Engineer: The surface this nanobody covers is made of several helical stretches and their neighbouring loops on a NifU-family SUF system FeS assembly protein from Gemella.

The target sequence is: MSFSDLKDLYKQVILDHSKHPRNYGVIEDSYKLEMLNPSCGDKITVSMCIENNIITDIKFIGTGCSISLASASMLTEELKGLSVEKANEKIKDFLNMIMGTEYDADNLEDSISLENISKLPARVKCATLAWKITEKILEENKNS

The starting nanobody is: EVQLVESGGGLVQAGGSLRLSCVASGITSDLFFAAWYRQPPGNERDWVATIFDDETFYADSVKGRFTVSRDNAKNTLYLQMNSLEPEDTATYYCWDFFDNIWGQGTLVTVSS

Predicted structure:
Amino acid sequence: MSFSDLKDLYKQVILDHSKHPRNYGVIEDSYKLEMLNPSCGDKITVSMCIENNIITDIKFIGTGCSISLASASMLTEELKGLSVEKANEKIKDFLNMIMGTEYDADNLEDSISLENISKLPARVKCATLAWKITEKILEENKNS
Amino acid sequence: EVQLVESGGGLVQAGGSLRLSCVASGITSDLFFAAWYRQPPGNERDWVATIFDDETFYADSVKGRFTVSRDNAKNTLYLQMNSLEPEDTATYYCWDFFDNIWGQGTLVTVSS
Repeated sequence: MSFSDLKDLYKQVILDHSKHPRNYGVIEDSYKLEMLNPSCGDKITVSMCIENNIITDIKFIGTGCSISLASASMLTEELKGLSVEKANEKIKDFLNMIMGTEYDADNLEDSISLENISKLPARVKCATLAWKITEKILEENKNS
Repeated sequence: EVQLVESGGGLVQAGGSLRLSCVASGITSDLFFAAWYRQPPGNERDWVATIFDDETFYADSVKGRFTVSRDNAKNTLYLQMNSLEPEDTATYYCWDFFDNIWGQGTLVTVSS
């Protein structure tokens, strides 16, 4: 695959997730959390079911820029069916990628299309919002 | 080969307006996901504005005064700068997200 083919793929992936978000909605009687990004007004709710240490279902709903919606869509697709431990590993690698630090690219799927977001500081919060919400849900579930 | 070339910079009085252009050339650059940055003299490069498809985003310091747009037919990204202030003095750079490339920059000087 040439470099131009990879760029076109990343563009297509981001667009597709922004216009056709996966797992859109709210799960009733679930672990859920809503956060607002005050810089741009994005508001995302992530909800999930955890059974036997496995994320059996995960959804998001919200309003915001295309980047935050695309990132949330990718998150739900990549985490669904994972153990809490594997989900935390994936979240850590994604956040490291966005912050420009070392990460395992093999552990990321469609979300790798956002790898250059680290160069857009104002968009970092948009790209990470749903992932940070999920990190907090998993942290609260672990401690409860 | 992908290349970004900025133009339209110059000397302008405070309160004035200026339109910058960034022309993309090469096989893959279409400026679909692109941004403007600026580097004031002796300072770091600061983000100014972003365009993603039809969505635009602005730094607080330029909201309401600057407008980013794209002309797909000309493969050109624009930055319309109105109500310019001396603090807007900087070298302005175009950046393409997918190619991760920068232009060479165009200097804007706003005099009082």

How is each swap judged?

Analyst: Each variant is compared with the current lead, the best design up to that point. All structures and outcomes come from computational prediction, not from an assay. Residues are numbered sequentially along each chain, not by an antibody scheme.

Engineer: What does Phe52→Ala do in the binder's CDR2?

Analyst: Predicted binding is reduced. The swap cuts an aromatic side chain down to a methyl group, but neither the starting design nor this variant is placed reliably on the target, so no particular contact can be blamed.

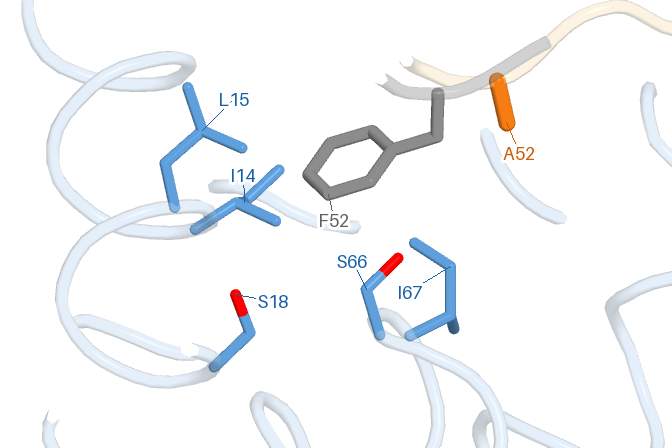
Phe52→Ala, with the old side chain in gray, the new one in orange, and target Ile14, Leu15, Ser18, Ser66 and Ile67 in blue. In every panel, a dashed line is a polar contact in that particular model; the text follows the consensus of the predictions, so the two can differ.

Engineer: And Glu55→Tyr, in the same loop?

Analyst: That variant is expected to be a weaker binder. A carboxylate gives way to a bulky, neutral ring. The binder's position is uncertain both before and after, which leaves the cause open.

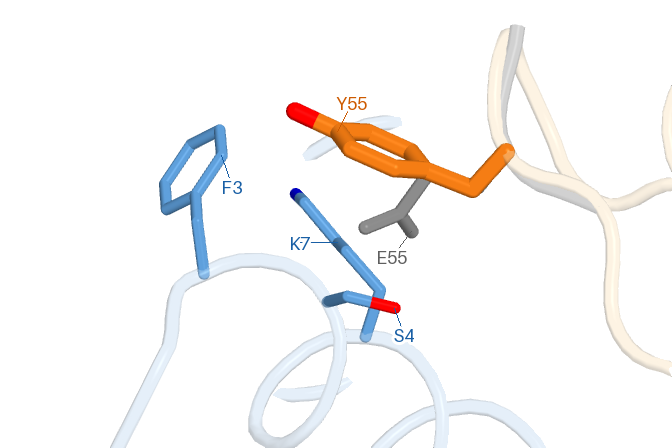
Glu55→Tyr, with the old binder laid onto the new pose, near target Phe3, Ser4 and Lys7.

Engineer: How about Asn100→Leu in CDR3?

Analyst: Predicted affinity is lower. Leucine is similar in size to asparagine but lacks its hydrogen-bonding amide. Again there is no trustworthy interface to explain the result, and the starting design remains the current lead.

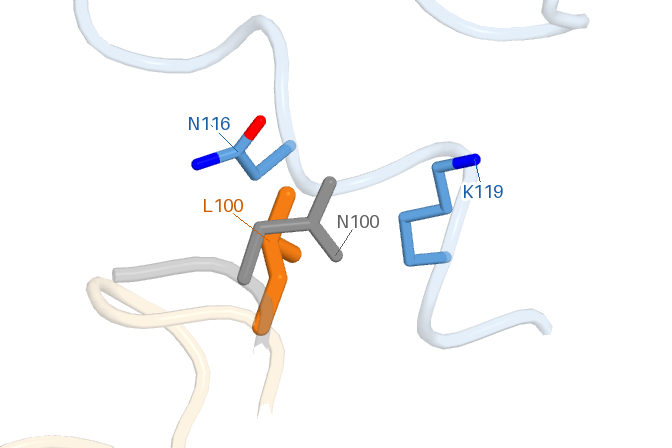
Asn100→Leu beside target Asn116 and Lys119.

Engineer: What happens with Phe97→Tyr, also in CDR3?

Analyst: It is predicted to bind more tightly, and the binder now takes a well-defined position. The tyrosine lies against target Leu114, Asn116 and Ile117 and hydrogen-bonds to the backbone of Ser113 and Asn116, while its own backbone also bonds to Asn116. Since the swap adds only a hydroxyl, that group probably anchors the ring to exposed backbone on this helical stretch. This becomes the current lead.

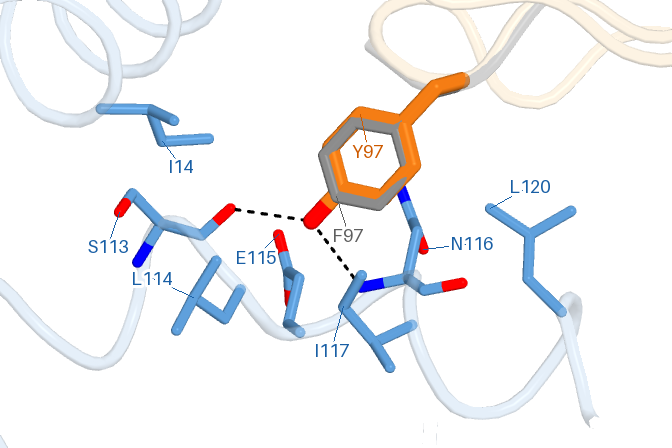
Phe97→Tyr among target Ile14, Ser113 through Ile117, and Leu120.

Engineer: With Tyr97 in place, what does Trp95→Glu do in CDR3?

Analyst: It is predicted to diminish binding sharply. The tryptophan rests against target Asn116, Lys119 and Leu120, whereas with glutamate the complex is no longer well defined. An acid might seem a good partner for that lysine, but it apparently cannot replace the broad nonpolar face of the indole.

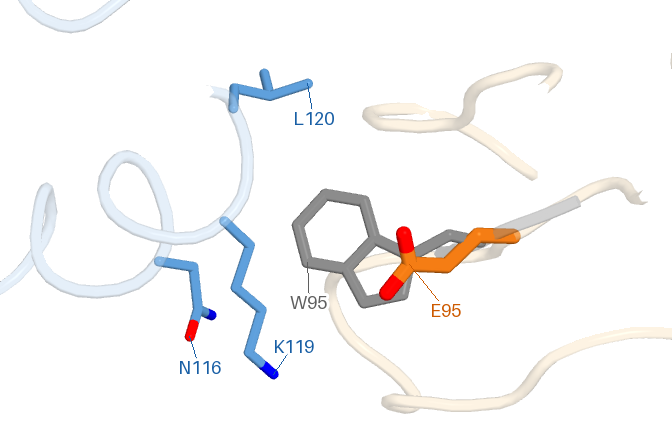
Trp95→Glu with target Asn116, Lys119 and Leu120.

Engineer: What about reversing a charge in CDR2 with Glu55→Arg?

Analyst: Predicted affinity is far lower. In the current lead, the glutamate touches target Cys65 and Ser66 and hydrogen-bonds to both the backbone and side chain of that serine. The arginine variant has no dependable placement. A carboxylate accepts hydrogen bonds while arginine donates them, so this site probably needs an acceptor.

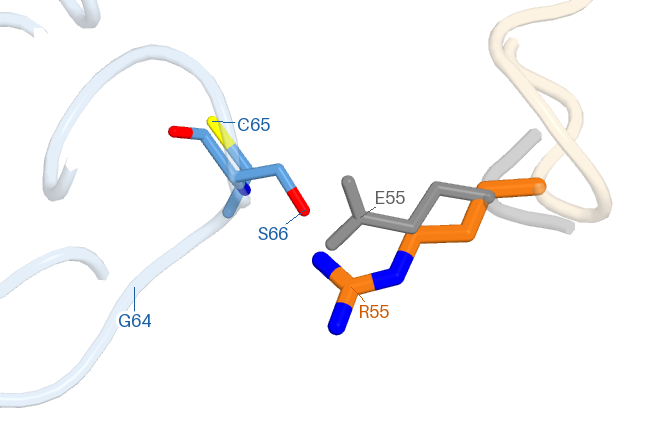
Glu55→Arg next to target Gly64, Cys65 and Ser66.

Engineer: How does Phe98→Glu fare in CDR3?

Analyst: This is expected to be a much weaker binder. The phenylalanine nestles against target Tyr10, Lys11 and Ile14, and without it the binding arrangement becomes uncertain. Those residues offer a ring, a lysine's hydrocarbon stem and a branched nonpolar chain, a setting that likely suits an aromatic group better than a charge.

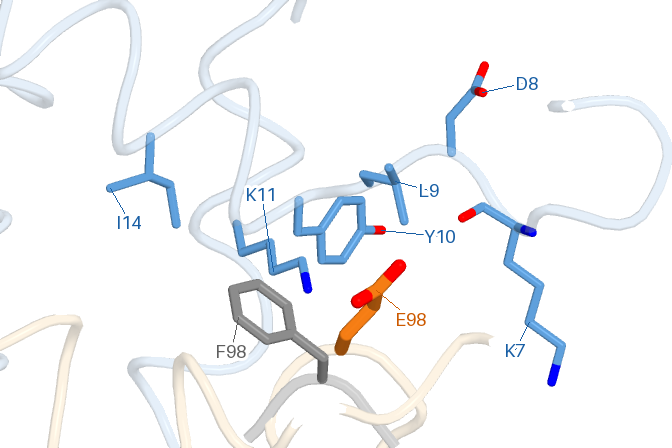
Phe98→Glu alongside target Lys7 through Lys11 and Ile14.

Engineer: And Phe33→Leu, over in CDR1?

Analyst: Predicted binding is greatly reduced. The ring contacts a hydrophobic cluster of target Ile67, Ile117 and Leu120, while the leucine variant cannot be positioned with confidence. Leucine is hydrophobic too, so spanning these residues seems to take phenylalanine's size or flat shape. The current lead still carries only Phe97→Tyr.

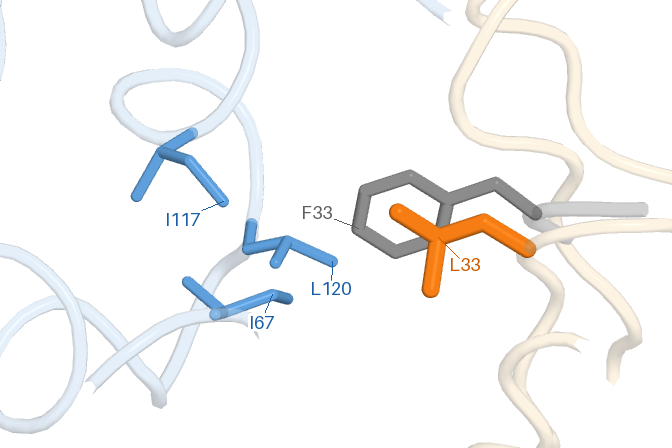
Phe33→Leu with target Ile67, Ile117 and Leu120.

Engineer: What comes of Thr50→Val in CDR2?

Analyst: It is predicted to boost binding greatly. Threonine only grazes target Leu120, whereas valine sits against it. The side chains have nearly the same shape, with a methyl replacing a hydroxyl, so the gain plausibly comes from giving the leucine a nonpolar neighbour and avoiding burial of a polar group. Val50 joins Tyr97 in the current lead.

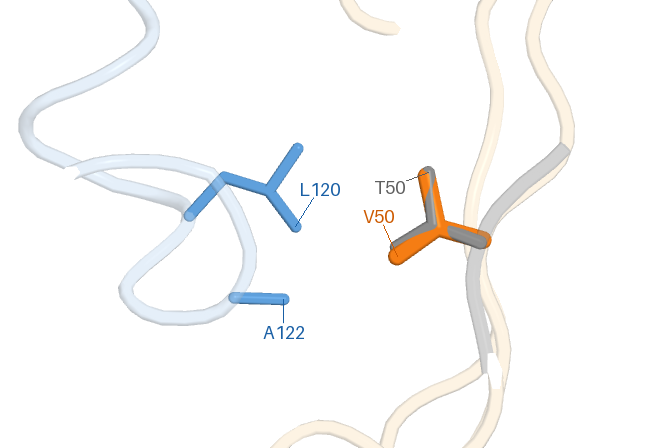
Thr50→Val near target Leu120 and Ala122.

Engineer: From there, what does Phe32→Glu do in CDR1?

Analyst: The variant is predicted to bind far more weakly. Phenylalanine covers target Lys11 and Leu15. Glutamate keeps only the lysine contact, without forming a salt bridge, and binder Phe98 also loses touch with target Lys7. Nonpolar coverage of this helix appears to matter more here than an opposite charge.

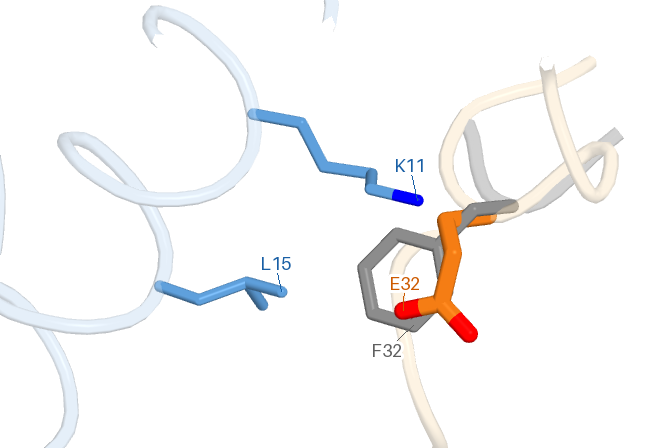
Phe32→Glu beside target Lys11 and Leu15.

Engineer: Back in CDR3, how about Tyr97→Thr?

Analyst: Predicted affinity is much lower. In the current lead, the tyrosine lies along target Leu114, Asn116 and Ile117 and bonds to the backbone of Ser113, Leu114 and Asn116. With threonine, no reliable complex emerges. It has a hydroxyl too, but presumably lacks both the reach and the packing surface of the ring.

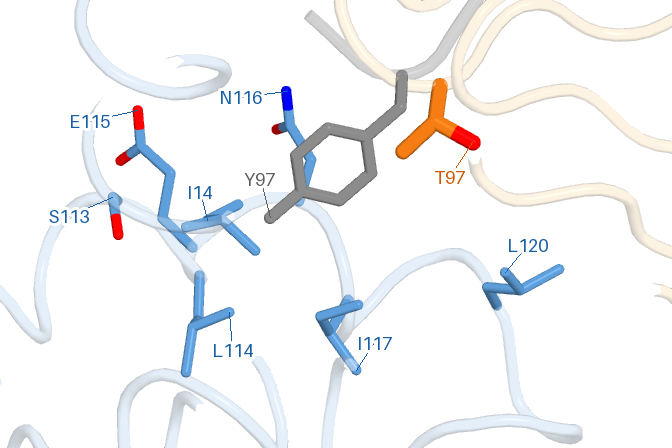
Tyr97→Thr among target Ile14, Ser113 through Ile117, and Leu120.

Engineer: What does Glu55→Thr give in CDR2?

Analyst: A far weaker binder is expected. Glutamate hydrogen-bonds to the backbone and side chain of target Ser66, and replacing it leaves the binder's placement in doubt. Tyrosine, arginine and threonine all lower predicted affinity here, suggesting that the site needs a carboxylate with enough reach, beyond mere polarity.

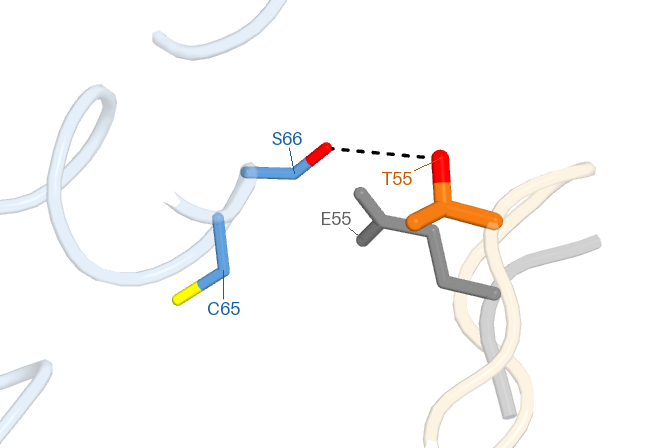
Glu55→Thr next to target Cys65 and Ser66.

Engineer: And Phe57→Pro, further along CDR2?

Analyst: That swap is predicted to diminish binding. Phenylalanine touches target loop residues Cys65 and Arg123, but proline reaches only the arginine. The salt bridge between binder Asp30 and target Lys11 also disappears. The smaller side chain or its constrained backbone may shift how the binder sits.

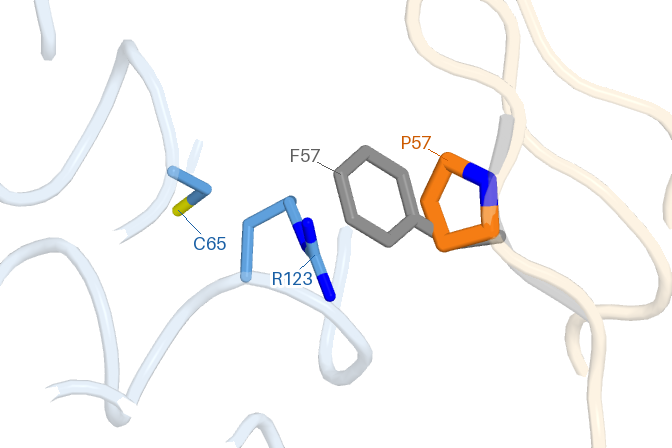
Phe57→Pro with target Cys65 and Arg123.

Engineer: What if CDR3 gets its original residue back, with Tyr97→Phe?

Analyst: Predicted binding is reduced. The ring still meets target Leu114, Asn116 and Ile117, and the residue's backbone still bonds to Asn116, but the side-chain hydrogen bonds are gone. Binder Asp99 gains contact with target Lys7, evidently without making up the difference. With the larger loss for threonine, this suggests that both ring and hydroxyl contribute. Tyr97 stays.

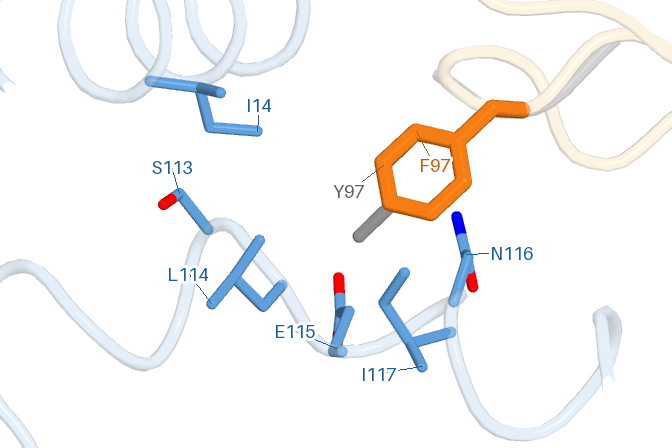
Tyr97→Phe alongside target Ile14 and Ser113 through Ile117.

Engineer: How does Phe32→Pro turn out in CDR1?

Analyst: It is predicted to bind much more weakly. Like glutamate, proline keeps contact with target Lys11 but loses Leu15. Binder Phe33 also leaves target Ile67, Ile117 and Leu120 for Ile14, while binder Phe52 picks up target Ile117 and Leu120. Proline may therefore reshape the loop as well as remove a useful ring.

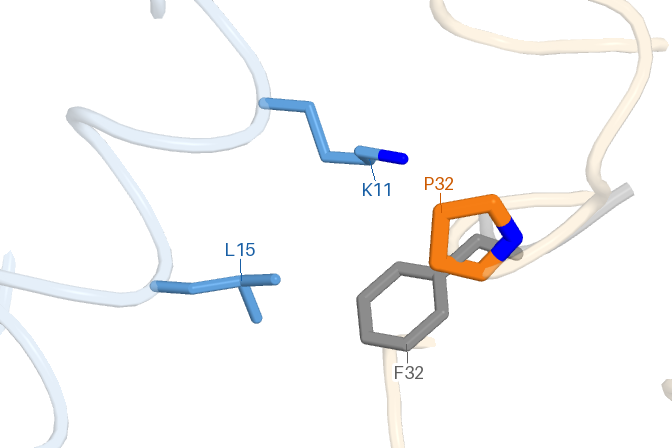
Phe32→Pro near target Lys11 and Leu15.

Engineer: What about its neighbour, with Phe33→Thr?

Analyst: Predicted affinity is far lower. The phenylalanine bridges target Ile67, Ile117 and Leu120, and the threonine variant finds no convincing fit. Smaller and more polar than leucine, threonine supports the inference that this cluster needs a large hydrophobic partner. The current lead is unchanged.

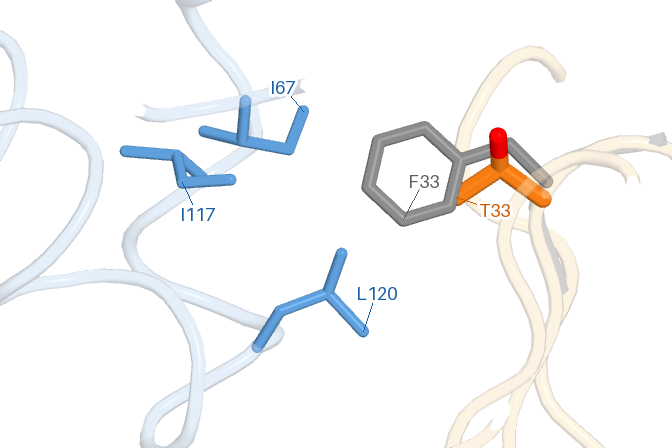
Phe33→Thr beside target Ile67, Ile117 and Leu120.

Engineer: What does Asp99→Trp do in CDR3?

Analyst: Predicted binding is improved. Aspartate only brushes target Lys7, despite their opposite charges, while tryptophan lies against both Ser4 and Lys7. The indole probably helps by covering more of the helix surface. This variant becomes the current lead.

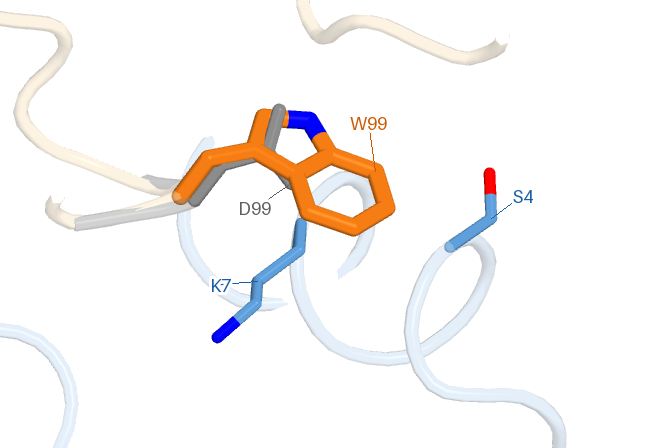
Asp99→Trp with target Ser4 and Lys7.

Engineer: Which design is best overall?

Analyst: The one carrying Thr50→Val + Phe97→Tyr + Asp99→Trp. It is expected to be a much stronger binder than the starting design, and its interface is modelled with confidence.

Its sequence is: EVQLVESGGGLVQAGGSLRLSCVASGITSDLFFAAWYRQPPGNERDWVAVIFDDETFYADSVKGRFTVSRDNAKNTLYLQMNSLEPEDTATYYCWDYFWNIWGQGTLVTVSS

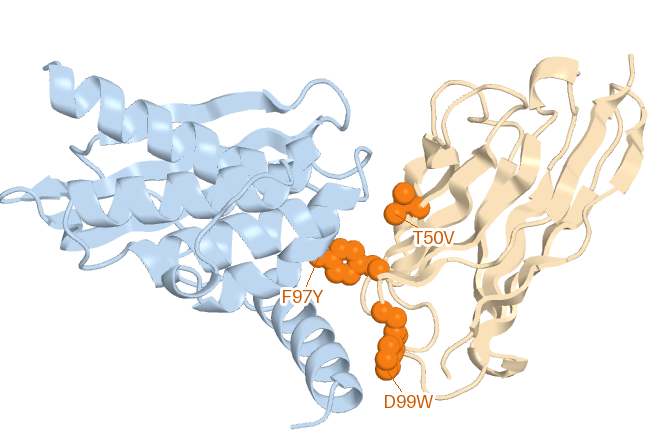
The whole final complex, with the target in pale blue, the binder in pale orange, and binder Val50, Tyr97 and Trp99 as orange spheres.

Engineer: So what does this target want from a binder?

Analyst: The predictions favor a largely aromatic surface with well-placed hydrogen bonds. Around target Leu120, they favor phenylalanine at binder position 33, tryptophan at 95 and a small nonpolar valine at 50. Along the target helix from Ser4 to Leu15, they favor rings at binder positions 32, 98 and 99, with another at 57 facing target Cys65 and Arg123. The polar anchors are binder Tyr97, bonding to the target backbone from Ser113 to Asn116, and binder Glu55, bonding to target Ser66.

Binder Phe52 and Asn100 also look worth keeping. In the final model, the former contacts target Ile14, Leu15, Ser66 and Ile67, and the latter target Asn116 and Lys119. Binder Asp30 and framework Tyr37 and Trp47 touch the target too, though no swap tests them.

The predictions argue against shrinking the interface rings, trading them for acids just because a target lysine is nearby, putting proline at binder position 32 or 57, or giving up the carboxylate at 55 or the hydroxyl at 97.